Mutating a minibinder against a glutaredoxin domain-containing protein

The target is a glutaredoxin domain-containing protein, or possibly one domain of it, with this sequence: MNAVIYSNGSQECERMASLLKSLGGEFHEYKLDQHFTKQQFQMEFGGDAHYPQCAIGNKHIGDLKETLKYLSDRGMLL

Its binding site is formed by helices and an adjoining loop. The starting design is a 69-residue minibinder: MSERMKRFVMRIIKIMSNIDAPAGIKAIKEVKREIKRLEDKGNLSPDEREYLRILKKQLRILLALLGPQ

The predicted pose of the binder on its target:
Amino acid sequence: MNAVIYSNGSQECERMASLLKSLGGEFHEYKLDQHFTKQQFQMEFGGDAHYPQCAIGNKHIGDLKETLKYLSDRGMLL
Amino acid sequence: MSERMKRFVMRIIKIMSNIDAPAGIKAIKEVKREIKRLEDKGNLSPDEREYLRILKKQLRILLALLGPQ
Repeated sequence: MNAVIYSNGSQECERMASLLKSLGGEFHEYKLDQHFTKQQFQMEFGGDAHYPQCAIGNKHIGDLKETLKYLSDRGMLL
Repeated sequence: MSERMKRFVMRIIKIMSNIDAPAGIKAIKEVKREIKRLEDKGNLSPDEREYLRILKKQLRILLALLGPQ
């Protein structure tokens, strides 16, 4: 699994990283004000988007809840 | 797996998907108890070995989602 996390360092972002690590996948974490600006985040994900955001491959998946649903739908929580 | 085992596994998936700290903490305890039951039993059937594998994965995910308890 080739995953990317867009993170602001919050506890939810740490939980997403731990989730992806628990599944044995490789992922890269982009950090707010290190790798991207808030404006870039809002342009990419919408003005009401919150952290974290996950992409797998070239597909934007969403926040922690949306990522859990995606993984569940694919049987990856088994 | 038996229907009981399948129902247990599916209930834990539902808890994971709707992250609720009290339910998640209870789920961790329940999964740990079930793992211990199987490990104490030993001599597991193929169905029970698959169930144990799934339970260990679910525990890992629950701990990742909820953090140390």

On the target, helical residues Leu19, Leu23, Leu64 and Leu68 and loop residues Met76, Leu77 and Leu78 supply nonpolar surface, alongside polar Arg15, Ser18 and Ser22. The binder meets them with helix 1, the loop after it, and helix 3. All structures and binding outcomes here are computed predictions, and none comes from an assay. Each round mutates the parent, meaning the best design so far.

1. The predicted affinity with Ile19Gly is about equal to the parent's. Binder Ile19, in the loop after helix 1, rests against target Leu64 and Leu68, whereas glycine makes no lasting contact. Isoleucine's packing therefore seems to bring little net benefit. The parent is unchanged.

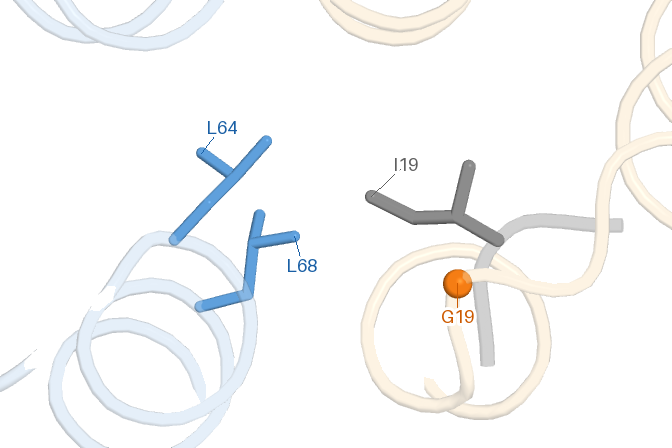
Ile19Gly beside target Leu64 and Leu68, with the old side chain in gray, the new residue in orange and target residues in blue. Dashes in these pictures mark polar contacts in a single prediction; a bond that most other predictions lack is treated as absent in the text.

2. If Ile19Leu is made, the binder is predicted to bind far better than the parent. Leucine keeps the contacts with target Leu64 and Leu68 and also reaches Lys65. It is the same size as isoleucine but branches farther from the backbone, which probably fits this nonpolar patch more closely. Ile19Leu is carried forward.

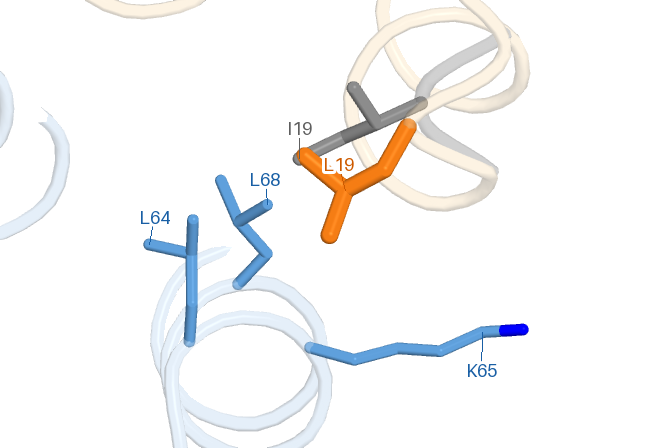
Ile19Leu with target Leu64, Lys65 and Leu68.

3. With Met16Lys in place, the binder falls far short of the parent in predicted binding. Met16, in binder helix 1, lies against target Leu77, but the lysine variant cannot be placed reliably on the target. Burying a charge against a leucine is a plausible cause. Met16 stays.

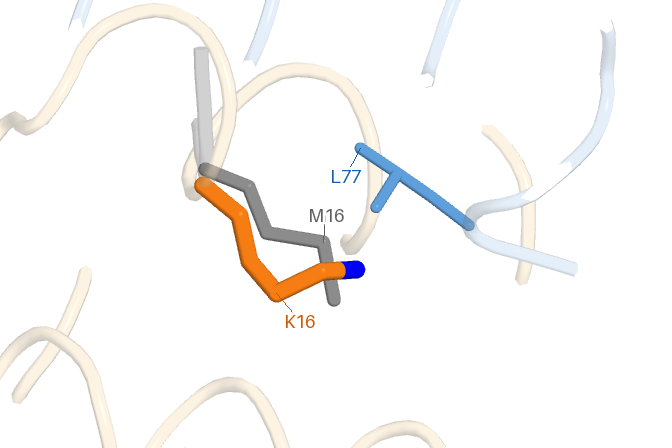
Met16Lys beside target Leu77.

4. The modelled interface for Leu65Trp is likely far worse than the parent's. Leu65, in binder helix 3, nestles against target Leu19 and Leu68, and its backbone hydrogen-bonds to target Arg15. Tryptophan yields no dependable binding arrangement, suggesting that its rings are too bulky for the space. The mutation is dropped.

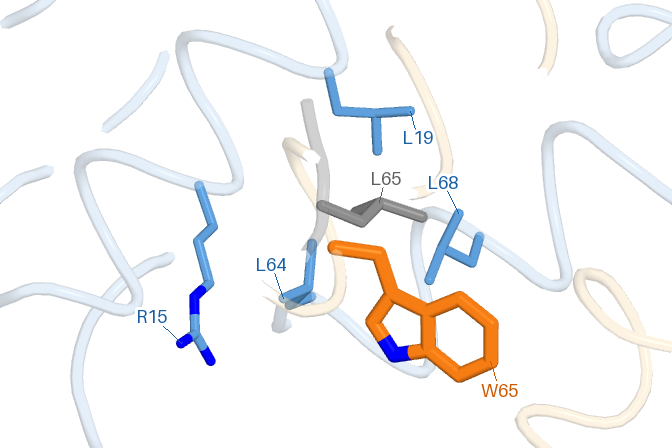
Leu65Trp among target Arg15, Leu19, Leu64 and Leu68.

5. The binder with Ile61His is predicted to underperform the parent by a wide margin. Ile61, in binder helix 3, contacts target Leu23 and Leu77, and with histidine the placement of the whole binder becomes uncertain. A polar ring is probably a poor partner for these leucines. Ile61 is retained.

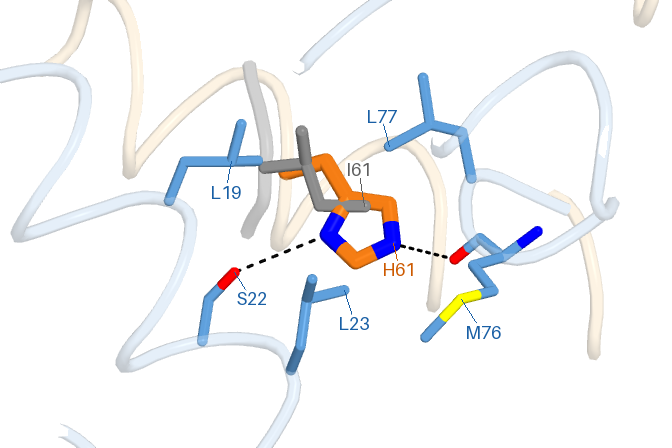
Ile61His with target Leu19, Ser22, Leu23, Met76 and Leu77.

6. The computed affinity conferred by Asn43Asp roughly equals that of the parent. Neither residue at this binder loop position keeps in contact with the target, which may explain why the added negative charge matters so little. The parent keeps Asn43.

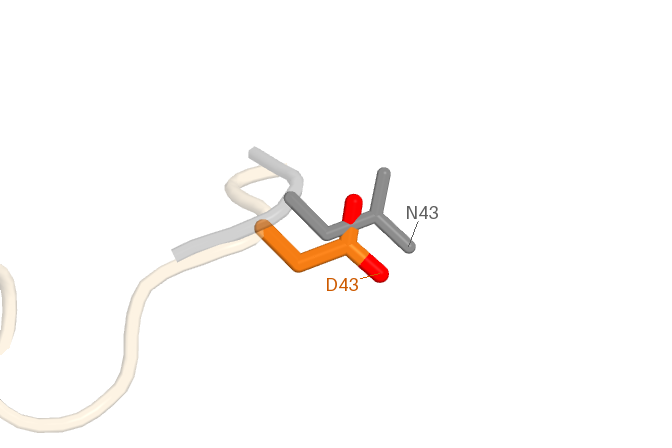
Asn43Asp, with no target residue near enough to be drawn.

7. If Ser17Val is made, the binder is expected to bind better than the parent. Ser17, in binder helix 1, only grazes target Lys65, Leu68 and Ser72, while valine settles against Leu68 and Lys69. Its compact nonpolar side chain likely suits both the leucine and the hydrocarbon stem of the lysine. Ser17Val joins Ile19Leu in the parent.

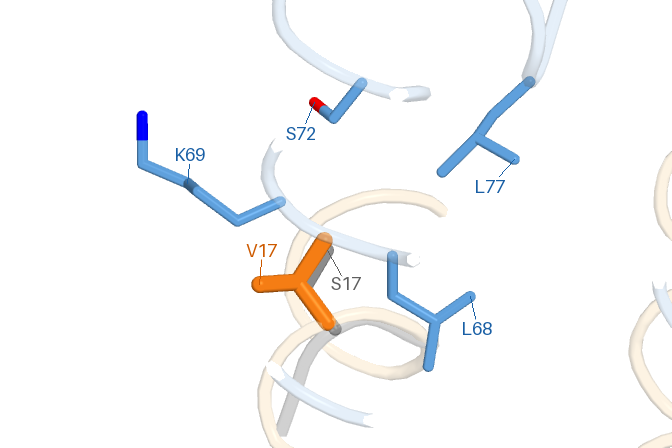
Ser17Val with target Leu68, Lys69, Ser72 and Leu77.

8. With Lys57Glu in place, predicted binding is far weaker than the parent's. Lys57, in binder helix 3, hydrogen-bonds to the backbone of target Met76 and Leu78 and lies along Leu78. The glutamate variant has no trustworthy bound structure. Its carboxylate cannot donate hydrogen bonds and presumably sits poorly beside backbone oxygens and the end of the target chain. Lys57 stays.

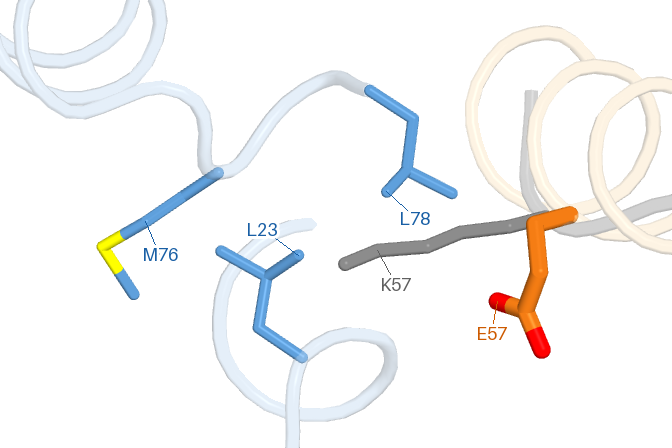
Lys57Glu near target Leu23, Met76 and Leu78.

9. For Leu19Val, the computed interface is likely worse than the parent's. The binder's loop leucine presses against target Leu64, Lys65 and Leu68, which valine merely brushes. Valine is shorter and, like isoleucine, branches next to the backbone, so both reach and shape appear to matter. Leucine is kept.

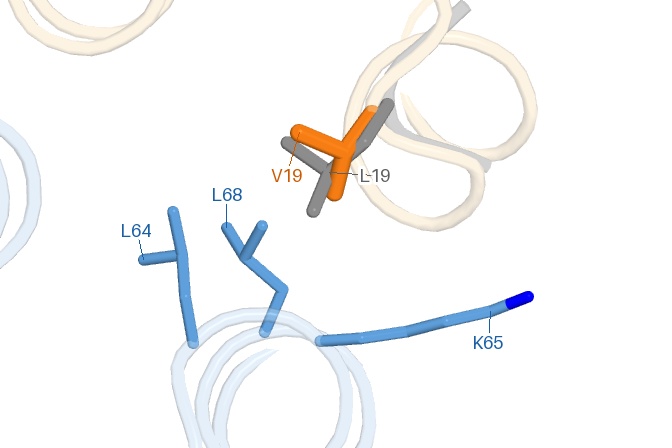
Leu19Val with target Leu64, Lys65 and Leu68.

10. The binder with Val17Asn is expected to underperform the parent. Asparagine gains a hydrogen bond to target Ser72 but gives up valine's packing against Leu68 and Lys69. The new bond apparently does not repay that loss, perhaps because it replaces bonds to water. Val17 remains.

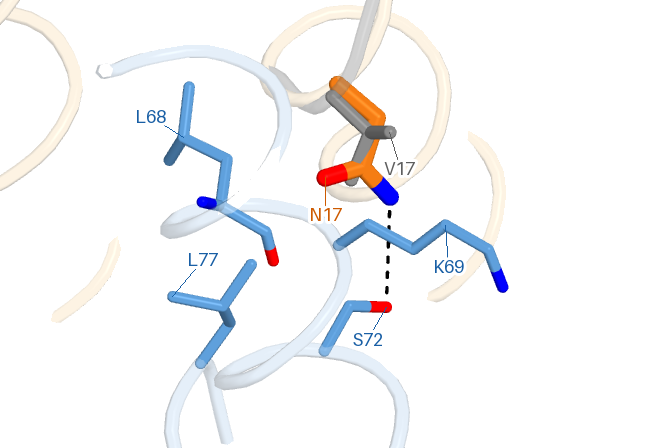
Val17Asn with target Leu68, Lys69, Ser72 and Leu77.

11. The predicted affinity with Val17Phe trails far behind the parent's. Phenylalanine contacts target Leu68 and Lys69, as valine does, and adds Ser72. Elsewhere, however, binder Met16 loses target Leu77, and binder Leu19 loses target Leu64 and Lys65. The large ring seems to prop its neighbours away from the surface, and it is not kept.

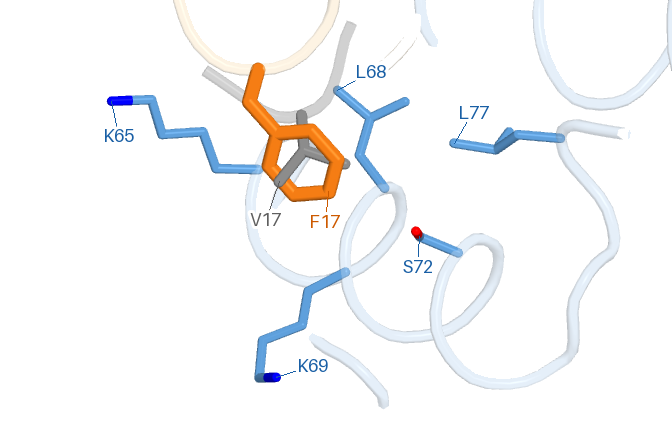
Val17Phe with target Lys65, Leu68, Lys69, Ser72 and Leu77.

12. If Ala64Ser is made, the binder is predicted to bind less well than the parent. Ala64, in binder helix 3, sits against target Ser18. Serine preserves that contact and adds a hydrogen bond to the same residue's backbone, so the contacts do not explain the decline. Ala64 stays.

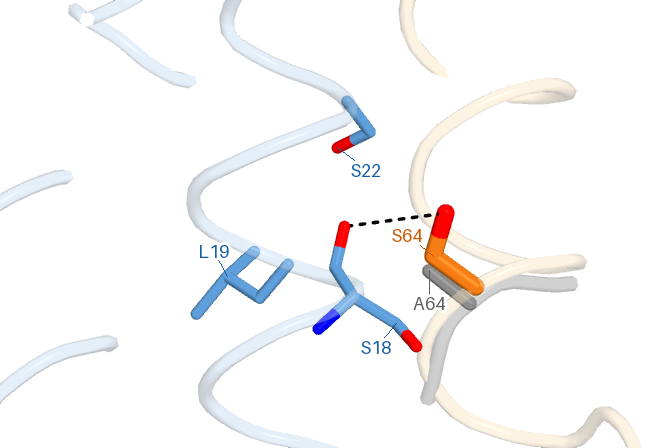
Ala64Ser beside target Ser18, Leu19 and Ser22.

13. With Leu66Phe in place, the binder is predicted to far outperform the parent. Leu66, at the end of binder helix 3, has no stable target contact, and phenylalanine only skims target Arg15. Yet that arginine gains hydrogen bonds to the backbone of binder Ala64 and Gly67, plus packing from binder Gln69. The benefit may be indirect, with the ring arranging the binder's tail around the arginine. Leu66Phe is carried forward.

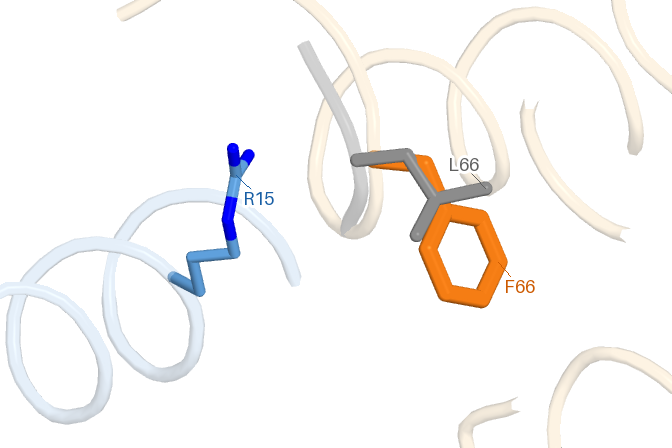
Leu66Phe beside target Arg15.

14. The predicted interface for Gly67Tyr is likely poorer than the parent's. Gly67, in the binder's tail, hydrogen-bonds through its backbone to target Arg15, while tyrosine holds no consistent contact. Binder Ala64 and Gln69 also lose that arginine, although binder Pro68 now meets it. Glycine may permit a backbone turn that tyrosine resists. Gly67 is retained.

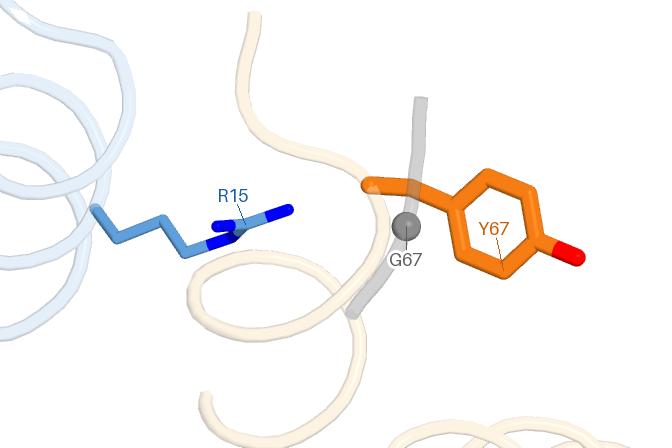
Gly67Tyr beside target Arg15.

15. The binder with Leu65Arg falls far below the parent in computed binding. In the current parent, binder Leu65 contacts target Leu64 and Leu68 and keeps its backbone hydrogen bond to target Arg15. The variant has no reliable placement, plausibly because it puts a long, positive side chain among leucines and near another arginine. Leu65 stays.

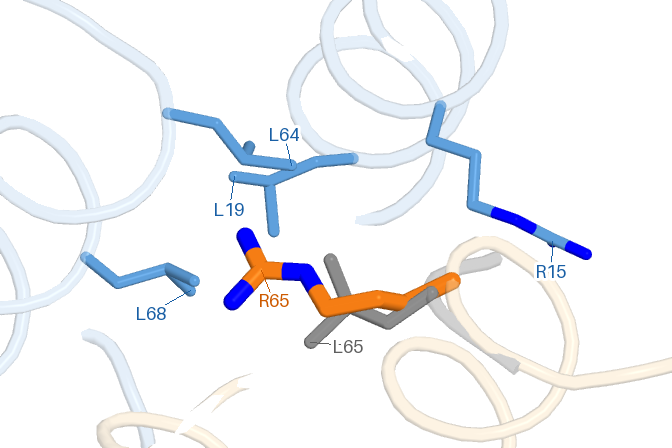
Leu65Arg, overlaid on the parent's pose, with target Arg15, Leu19, Leu64 and Leu68.

16. The modelled affinity with Met16Ile is about the same as the parent's. Methionine contacts target Leu77, whereas isoleucine contacts target Leu68. Binder Ile61 gains target Leu19, but binder Val17 loses target Leu68, and binder Gln58 loses its hydrogen bond to the backbone of target Leu77. These shifts appear to cancel, and the parent keeps Met16.

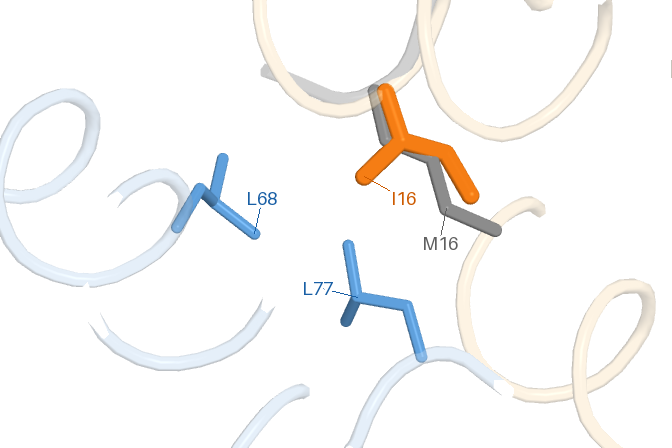
Met16Ile with target Leu68 and Leu77.

17. If Val17Trp is made, the binder is expected to bind far worse than the parent. Tryptophan trades valine's contact with target Leu68 for packing against Lys69 and a hydrogen bond from its own backbone to target Lys65. Binder Gln58 also loses its bond to the backbone of target Leu77. As with phenylalanine, bulk here seems to disturb contacts elsewhere. Val17 is kept.

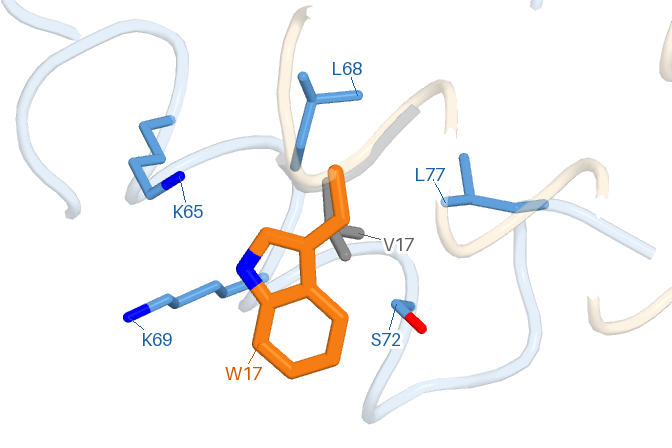
Val17Trp with target Lys65, Leu68, Lys69, Ser72 and Leu77.

The best design of the series carries Ser17Val, Ile19Leu and Leu66Phe. It is predicted to bind far better than the start, and its interface is modelled with confidence. Its sequence is: MSERMKRFVMRIIKIMVNLDAPAGIKAIKEVKREIKRLEDKGNLSPDEREYLRILKKQLRILLALFGPQ

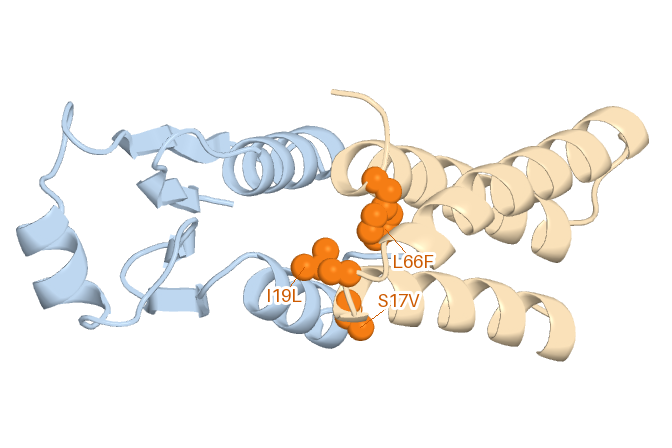
The whole final complex, with the target in pale blue, the binder in pale orange and the side chains that differ from the start as orange spheres.

Against this target, the predictions favor well-fitted nonpolar side chains facing the leucines. Binder Leu19 and Leu65 cover target Leu64 and Leu68, with compact binder Val17 also against Leu68. Binder Ile61 spans target Leu23 and Leu77, and binder position 16 accepts methionine or isoleucine about equally. Binder Ile13 and Ile54 add contacts with the target's terminal loop, though neither is varied here.

The favored polar contacts involve backbone atoms. Binder Lys57 and Gln58 bond to the backbone of the target's loop, while the backbone of binder Ala64, Leu65 and Gly67 holds target Arg15, apparently helped by binder Phe66.

In the binder, the predictions argue against lysine at 16, histidine at 61, tryptophan or arginine at 65, large aromatics at 17 and charge reversal at 57. They also disfavor, less strongly, asparagine at 17, valine at 19, serine at 64 and tyrosine at 67. An added hydrogen bond or a larger side chain is not enough on its own, and each mutation is best judged by its effect on the whole modelled interface.